The target is EthD, an ethyl tert-butyl ether degradation protein from Sphingobium, and the binder is a nanobody of 121 residues.

Target sequence: MKEYVYVVHTRPLPGREDDFNKWYSDEHLADVVALPGFVAAQRYRIADPADPKSPERIYLSTYTMRTDDPQAALDHMHKLVASGEMHVTDAVEVSDAVAHLYEVITPVVTAD

Starting nanobody: QVQLQESGGGLVQAGGSLRLSCAASGRISDDYIYGWFRQAPGTEREFVAAIFASNGNAYYADSVKGRFTISIDKAKNTVYLQMNSLKPEDTAVYYCAAGRVVSGVGGYDYWGQGTQVTVSS

The site is largely helical. The target's helix from Asp75 to Ser83 meets the nanobody's framework and its three binding loops, CDR1, CDR2 and CDR3, while CDR3 also reaches target Tyr6, Thr10 and the stretch from Val92 to Ala97. Numbering runs sequentially along each chain, without an antibody scheme. All structures and outcomes here are computed, and none comes from an experiment.

## Candidate 1: Tyr59 to Arg

Binder Tyr59, in CDR2, rests against target Asp75 and Lys79. Does changing it to Arg make the nanobody stickier?

No, it is predicted to be far less sticky, and the starting design remains the running best. No reliable binding pose emerges. Losing the aromatic ring or bringing a positive charge near target Lys79 may be costly in this particular sequence.

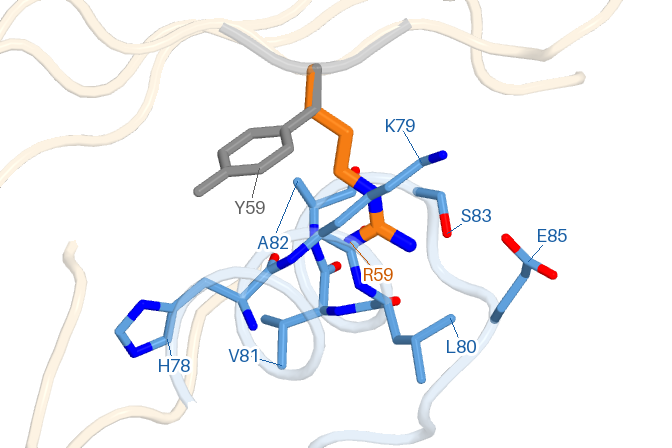
Tyr59 to Arg is overlaid on the earlier pose near target Lys79 and Glu85, with the old side chain gray, the new one orange and target residues blue. Each close-up shows one of several predicted models, with close polar atoms joined by dashes; the description keeps to bonds found in a majority of the models.

## Candidate 2: Val102 to Ile

In CDR3, binder Val102 lies against target Val94 and Ala97. Would Ile enhance affinity, reduce it or leave it alone?

Predicted affinity stays about the same, so Val is kept. Ile contacts target Ala97 but no longer Val94, and its extra carbon appears to buy nothing.

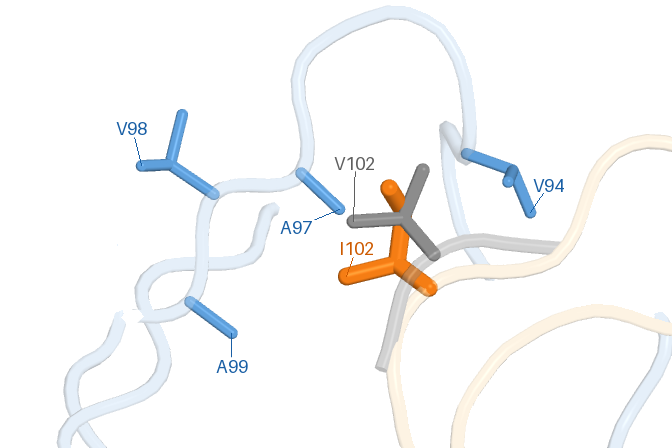
Val102 to Ile is shown beside target Val94, Ala97 and Val98.

## Candidate 3: Gly106 to Tyr

Binder Gly106, also in CDR3, only grazes target Val81, Val88 and Val94. What is the verdict on Tyr here?

It is predicted to be highly detrimental and is dropped. The nanobody can no longer be placed with confidence. Glycine is tiny and allows unusual backbone angles, and the loop may depend on either property.

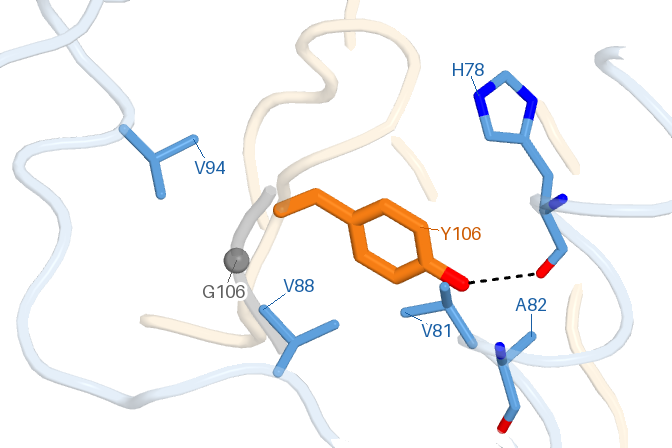
Gly106 to Tyr is shown among target Val81, Val88 and Val94.

## Candidate 4: Val102 to Asp

Suppose binder Val102 becomes Asp, putting a charge where valine meets target Val94 and Ala97. Is that an upgrade?

No, the prediction is more of a wash, and Val stays. Asp hardly reaches those residues. Binder Val101 gains contact with target Val81, while binder Phe52 and Ser103 lose target His78 and Tyr6, respectively. The nonpolar contact at position 102 seems dispensable.

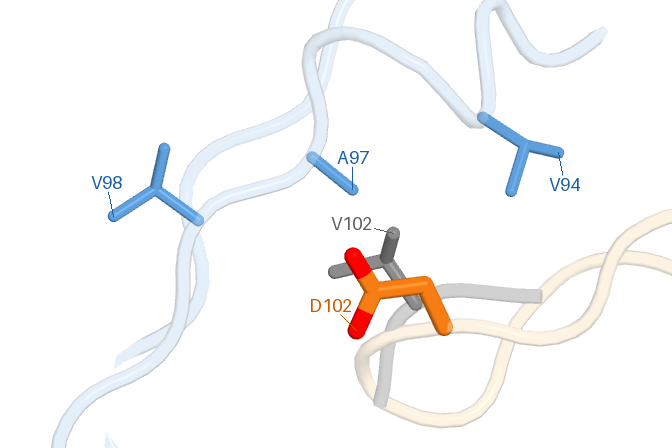
Val102 to Asp appears next to target Val94, Ala97 and Val98.

## Candidate 5: Gly106 to Arg

Arg replaces binder Gly106, which sits lightly by target Val81, Val88 and Val94. Would you call this beneficial, detrimental or neutral?

The computed effect is detrimental, so Gly stays. There is no trustworthy pose to inspect, but a long, charged side chain plausibly suits these nonpolar surroundings poorly.

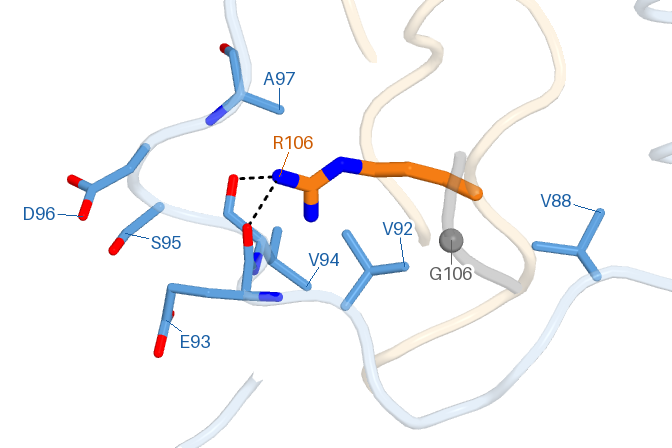
Gly106 to Arg is drawn with target Val88, Val94 and Asp96.

## Candidate 6: Val102 to Tyr and Gly106 to Leu

Binder Val102, against target Val94 and Ala97, becomes Tyr, while binder Gly106, skimming the target's valines, becomes Leu. Does the pair improve recognition?

No, predicted recognition is far worse, with no dependable pose, and neither is kept. The blame cannot be divided, although the earlier single replacements make position 106 the likelier cause.

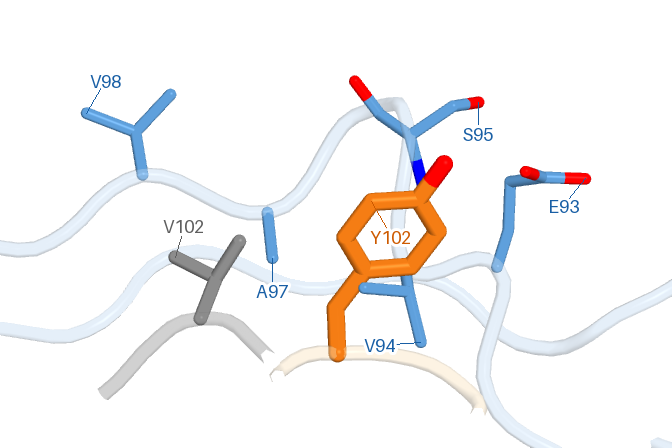
Val102 to Tyr is overlaid on the earlier pose near target Val94, Ser95 and Ala97.

## Candidate 7: Gly104 to Asp

Binder Gly104, in CDR3, makes only glancing contact with target His28, Met77, His78, Val81 and Val88. Is the nanobody stickier with Asp there?

Yes, it is predicted to be stickier, and this becomes the running best. Asp104 hydrogen bonds to target His28 and Tyr63, adds a backbone hydrogen bond with His28, and fits against both and Met77. Binder Val101 and Val105 also gain contact with target Val81 and Trp23, respectively. The carboxylate probably fills a space where polar target groups can donate hydrogen bonds.

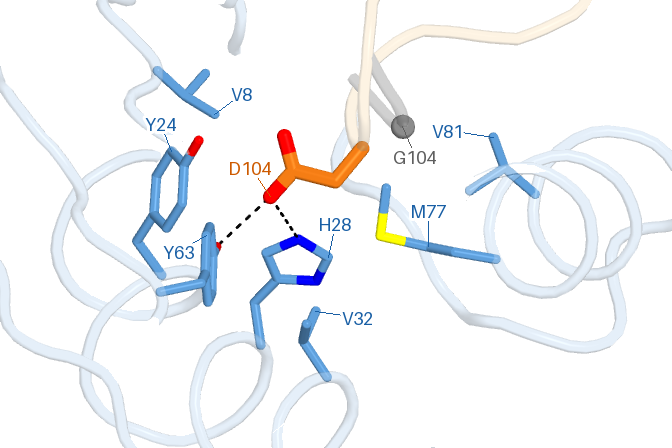
Gly104 to Asp is shown with target Tyr24, His28, Tyr63 and Met77.

## Candidate 8: Gly106 to Asp

With Asp104 in place, binder Gly106 still just brushes target Val81, Val88 and Val94. How does changing it to Asp affect affinity?

Modelled affinity falls, and the replacement is dropped. Asp106 merely grazes target Val81. Binder Asp104 gains a hydrogen bond to target Tyr24, but binder Ser103 loses its bond to target Tyr6. Valine side chains offer a carboxylate no polar partner, which may add to the cost of losing glycine.

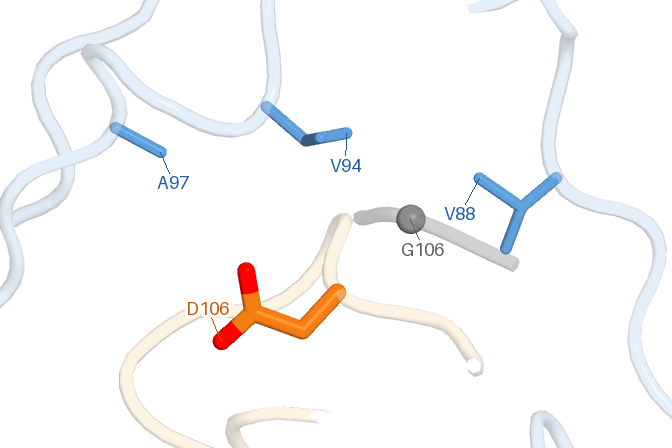
Gly106 to Asp is drawn near target Val88, Val94 and Ala97.

## Candidate 9: Val101 to Leu

Binder Val101, in CDR3, now leans on target Val81. How would you judge Leu in its place?

It is predicted to be beneficial and joins Asp104 in the running best. Leu contacts the same Val81, and binder Lys65 is no longer close to the like charge of target Lys79. A snugger fit or reduced repulsion could be responsible, though the contacts do not settle it.

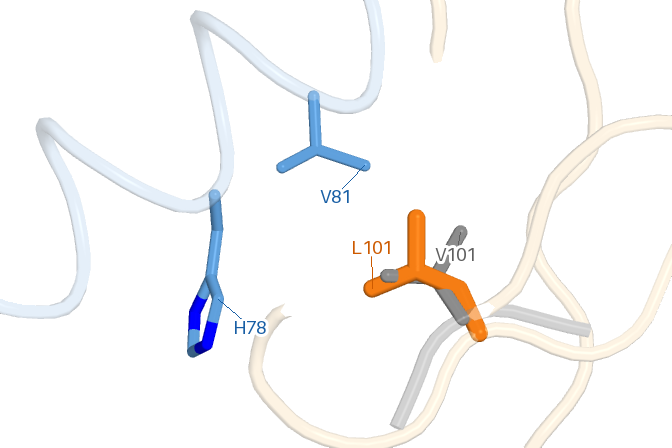
Val101 to Leu appears beside target His78 and Val81.

## Candidate 10: Tyr108 to Pro

Binder Tyr108, in CDR3, lies against target Ala82 and hydrogen bonds to its backbone. Would swapping in Pro be an upgrade?

No, it is a large predicted downgrade, so Tyr stays. Pro scarcely reaches target Val81 and Ala82, and the hydrogen bond is gone. Binder Phe47 also loses target Ala82, although binder Leu101 gains it. Proline lacks tyrosine's reach and hydroxyl group, which likely loosens the hold on the helix.

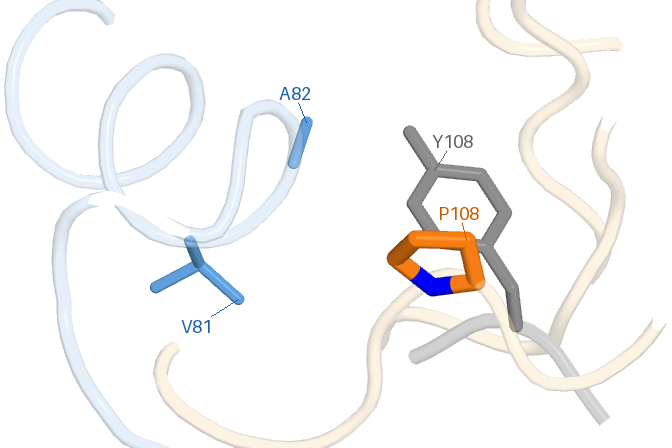
Tyr108 to Pro is shown with target Val81 and Ala82.

## Candidate 11: Tyr59 to Arg and Leu101 to Ile

Binder Tyr59, against target Lys79, becomes Arg, and binder Leu101, against target Val81, becomes Ile. Is the combination beneficial, detrimental or neutral?

It is computed to be beneficial, and both enter the running best. Arg59 keeps the Lys79 contact and forms a salt bridge with target Glu85, while Ile101 spans target His78, Val81 and Ala82. Binder Phe52 and Asn57 gain contact with this helix too, though binder Arg100 loses target Val94 and binder Ser103 loses its hydrogen bond to target Tyr6.

A closer fit along the helix may explain the gain, but this candidate cannot credit either replacement alone. Since Arg59 fares badly in the starting design, its value appears to depend on the rest of the binder.

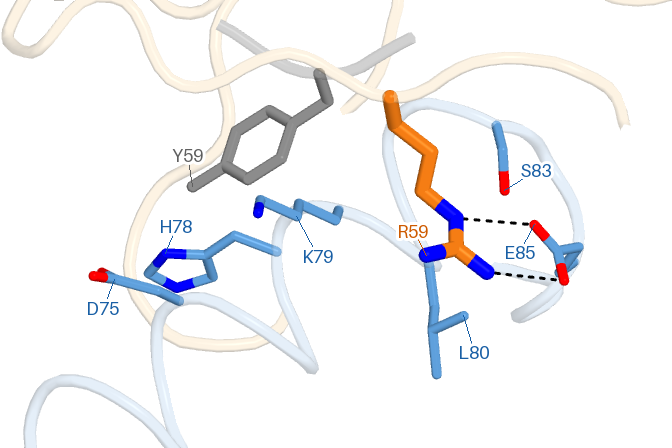
Tyr59 to Arg is drawn with target Asp75, Lys79 and Glu85.

## Candidate 12: Gly106 to Asp

In the new running best, binder Gly106 remains in faint contact with target Val81, Val88 and Val94. Does Asp improve recognition in this setting?

No, predicted recognition worsens greatly, and Gly is retained. No convincing pose is found, consistent with a continuing need for glycine's small size or flexibility.

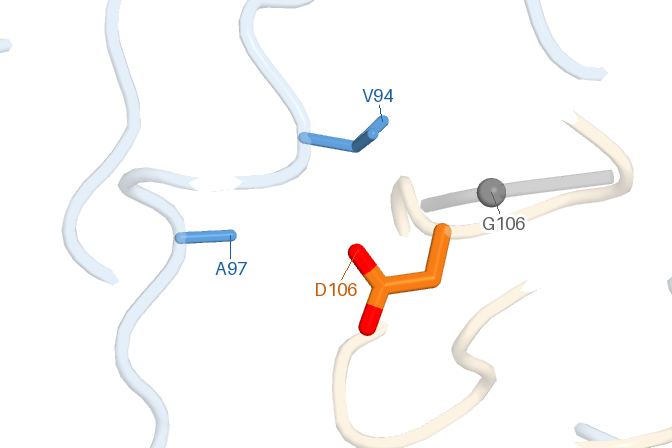
Gly106 to Asp appears near target Val94 and Ala97.

## Candidate 13: Arg59 to Tyr

Binder Arg59 touches target Lys79 and pairs with target Glu85. Does returning it to Tyr, while keeping Ile101, make the nanobody stickier?

No, it is modelled as less sticky, so Arg stays. Tyr keeps the Lys79 contact but cannot form the salt bridge. Binder Phe52 and Asn57 give up their added helix contacts, while binder Ser103 regains target Tyr6. This isolates a contribution from Arg59 in this setting, probably through the charge pair and the neighboring CDR2 contacts.

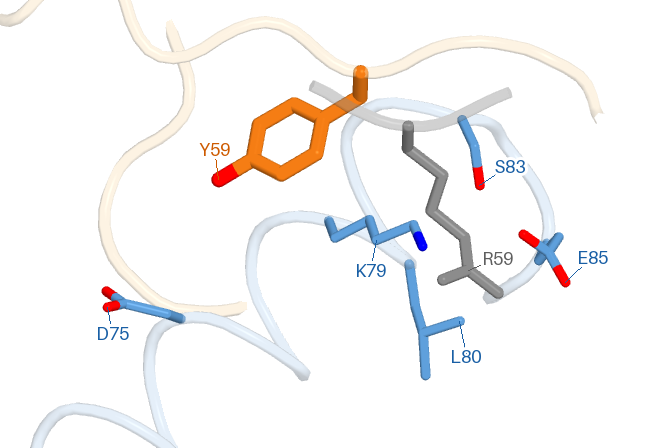
Arg59 to Tyr is shown beside target Asp75, Lys79 and Glu85.

## Candidate 14: Val102 to Thr and Gly106 to Asp

Thr replaces binder Val102, which meets target Val94 and Ala97, and Asp replaces binder Gly106, at the edge of the target's valines. Does affinity rise, fall or hold?

Predicted affinity falls sharply, and both are discarded. The pose is too uncertain to read, but Asp106 alone does similar harm, so Thr102 need not be at fault.

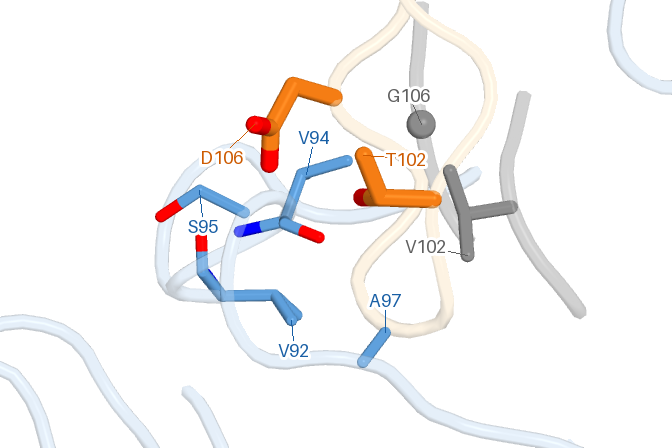
Val102 to Thr and Gly106 to Asp are overlaid on the earlier pose near target Val92, Val94 and Ala97.

## Candidate 15: Ile33 to Leu and Arg59 to Tyr

Binder Ile33, in CDR1 against target Ala82, becomes Leu, and binder Arg59, which engages target Lys79 and Glu85, becomes Tyr. What is your verdict?

The pair is predicted to be highly detrimental and is not kept. Leu33 still touches Ala82, while the salt bridge and added CDR2 contacts disappear, as with Tyr59 alone. The larger drop suggests that isoleucine's shape matters, though the contacts do not show why.

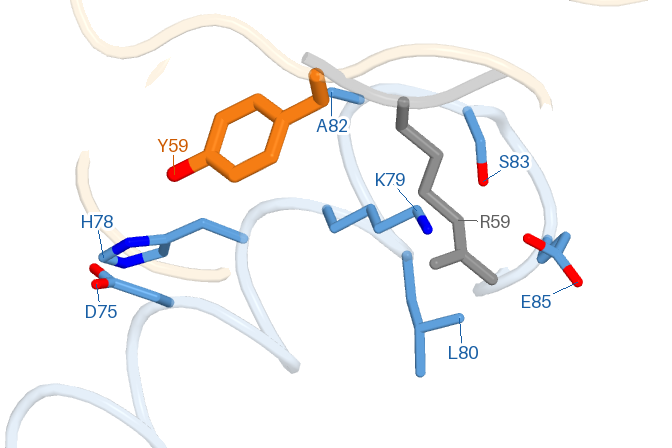
Arg59 to Tyr is drawn with target Lys79, Ala82 and Glu85.

## Candidate 16: Ser103 to Asp

Binder Ser103, in CDR3, sits against target Val8 and makes a backbone hydrogen bond with target His78. If Asp takes its place, is that an upgrade?

No, it is a steep predicted downgrade, and Ser stays. No pose can be trusted. A larger, charged side chain may be hard to accommodate beside nonpolar Val8.

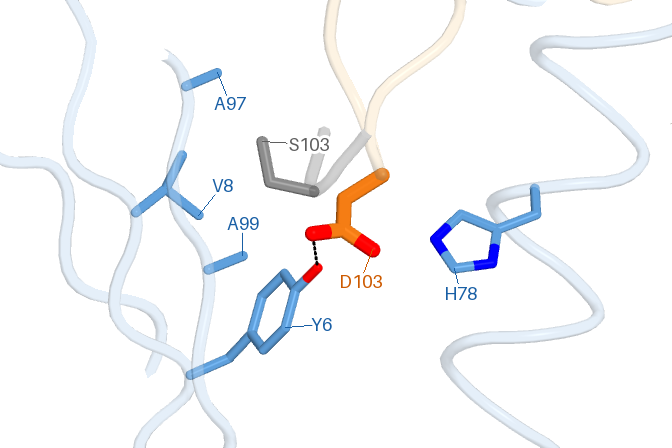
Ser103 to Asp appears among target Tyr6, Val8 and His78.

## Candidate 17: Ser54 to Tyr and Gly106 to Asp

Binder Ser54, in CDR2 with no lasting target contact, becomes Tyr, while binder Gly106, grazing the target's valines, becomes Asp. Is this helpful, harmful or neutral?

It is predicted to be very harmful, and neither is carried forward. The nanobody's placement is uncertain. Asp106 could account for the loss, so little is learned about Tyr54.

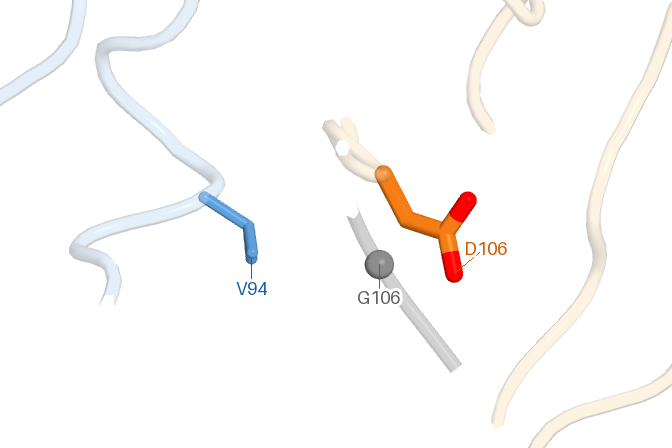
Gly106 to Asp is shown next to target Val94.

## Candidate 18: Phe52 to Glu

Binder Phe52, in CDR2, covers target His78, Lys79 and Ala82. Does Glu there give better recognition?

No, computed recognition is far worse, so Phe stays. Glu only brushes His78, and binder Asn57, Asp104 and Val105 lose target Lys79, Val8 and Val88, respectively. The broad aromatic ring probably supports the fit in a way a carboxylate cannot, even near a lysine.

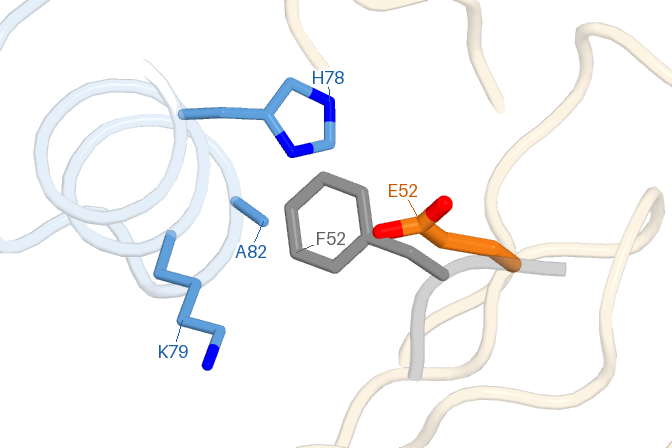
Phe52 to Glu is drawn beside target His78, Lys79 and Ala82.

## What the predictions favor

The overall best is candidate 11, which carries Tyr59 to Arg, Val101 to Ile and Gly104 to Asp. It is predicted to bind far better than the start, with a confidently modelled interface.

Its sequence: QVQLQESGGGLVQAGGSLRLSCAASGRISDDYIYGWFRQAPGTEREFVAAIFASNGNARYADSVKGRFTISIDKAKNTVYLQMNSLKPEDTAVYYCAAGRIVSDVGGYDYWGQGTQVTVSS

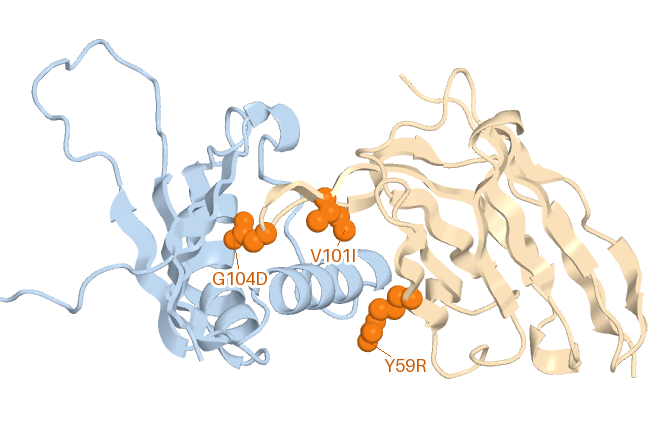
The whole final complex shows the target in pale blue and the binder in pale orange, with binder Arg59, Ile101 and Asp104 as orange spheres.

Along the target helix from His78 to Ser83, the predictions favor aromatic and branched nonpolar side chains, supplied by binder Ile33, Phe47, Phe52, Ile101 and Tyr108. They also favor Arg at binder position 59, paired with target Glu85, though that benefit is seen only with Ile101 and Asp104 present.

Within CDR3, they favor Asp104 hydrogen bonding to target Tyr24, His28 and Tyr63, flanked by small Ser103 and nonpolar Val105. Binder position 102 is more forgiving, accepting Ile or Asp in the starting design with little predicted change.

The changes to avoid in the binder are Glu at 52, Asp at 103, Pro at 108 and probably Leu at 33. Most consistently, the predictions favor keeping Gly106, since every candidate that replaces it fares worse.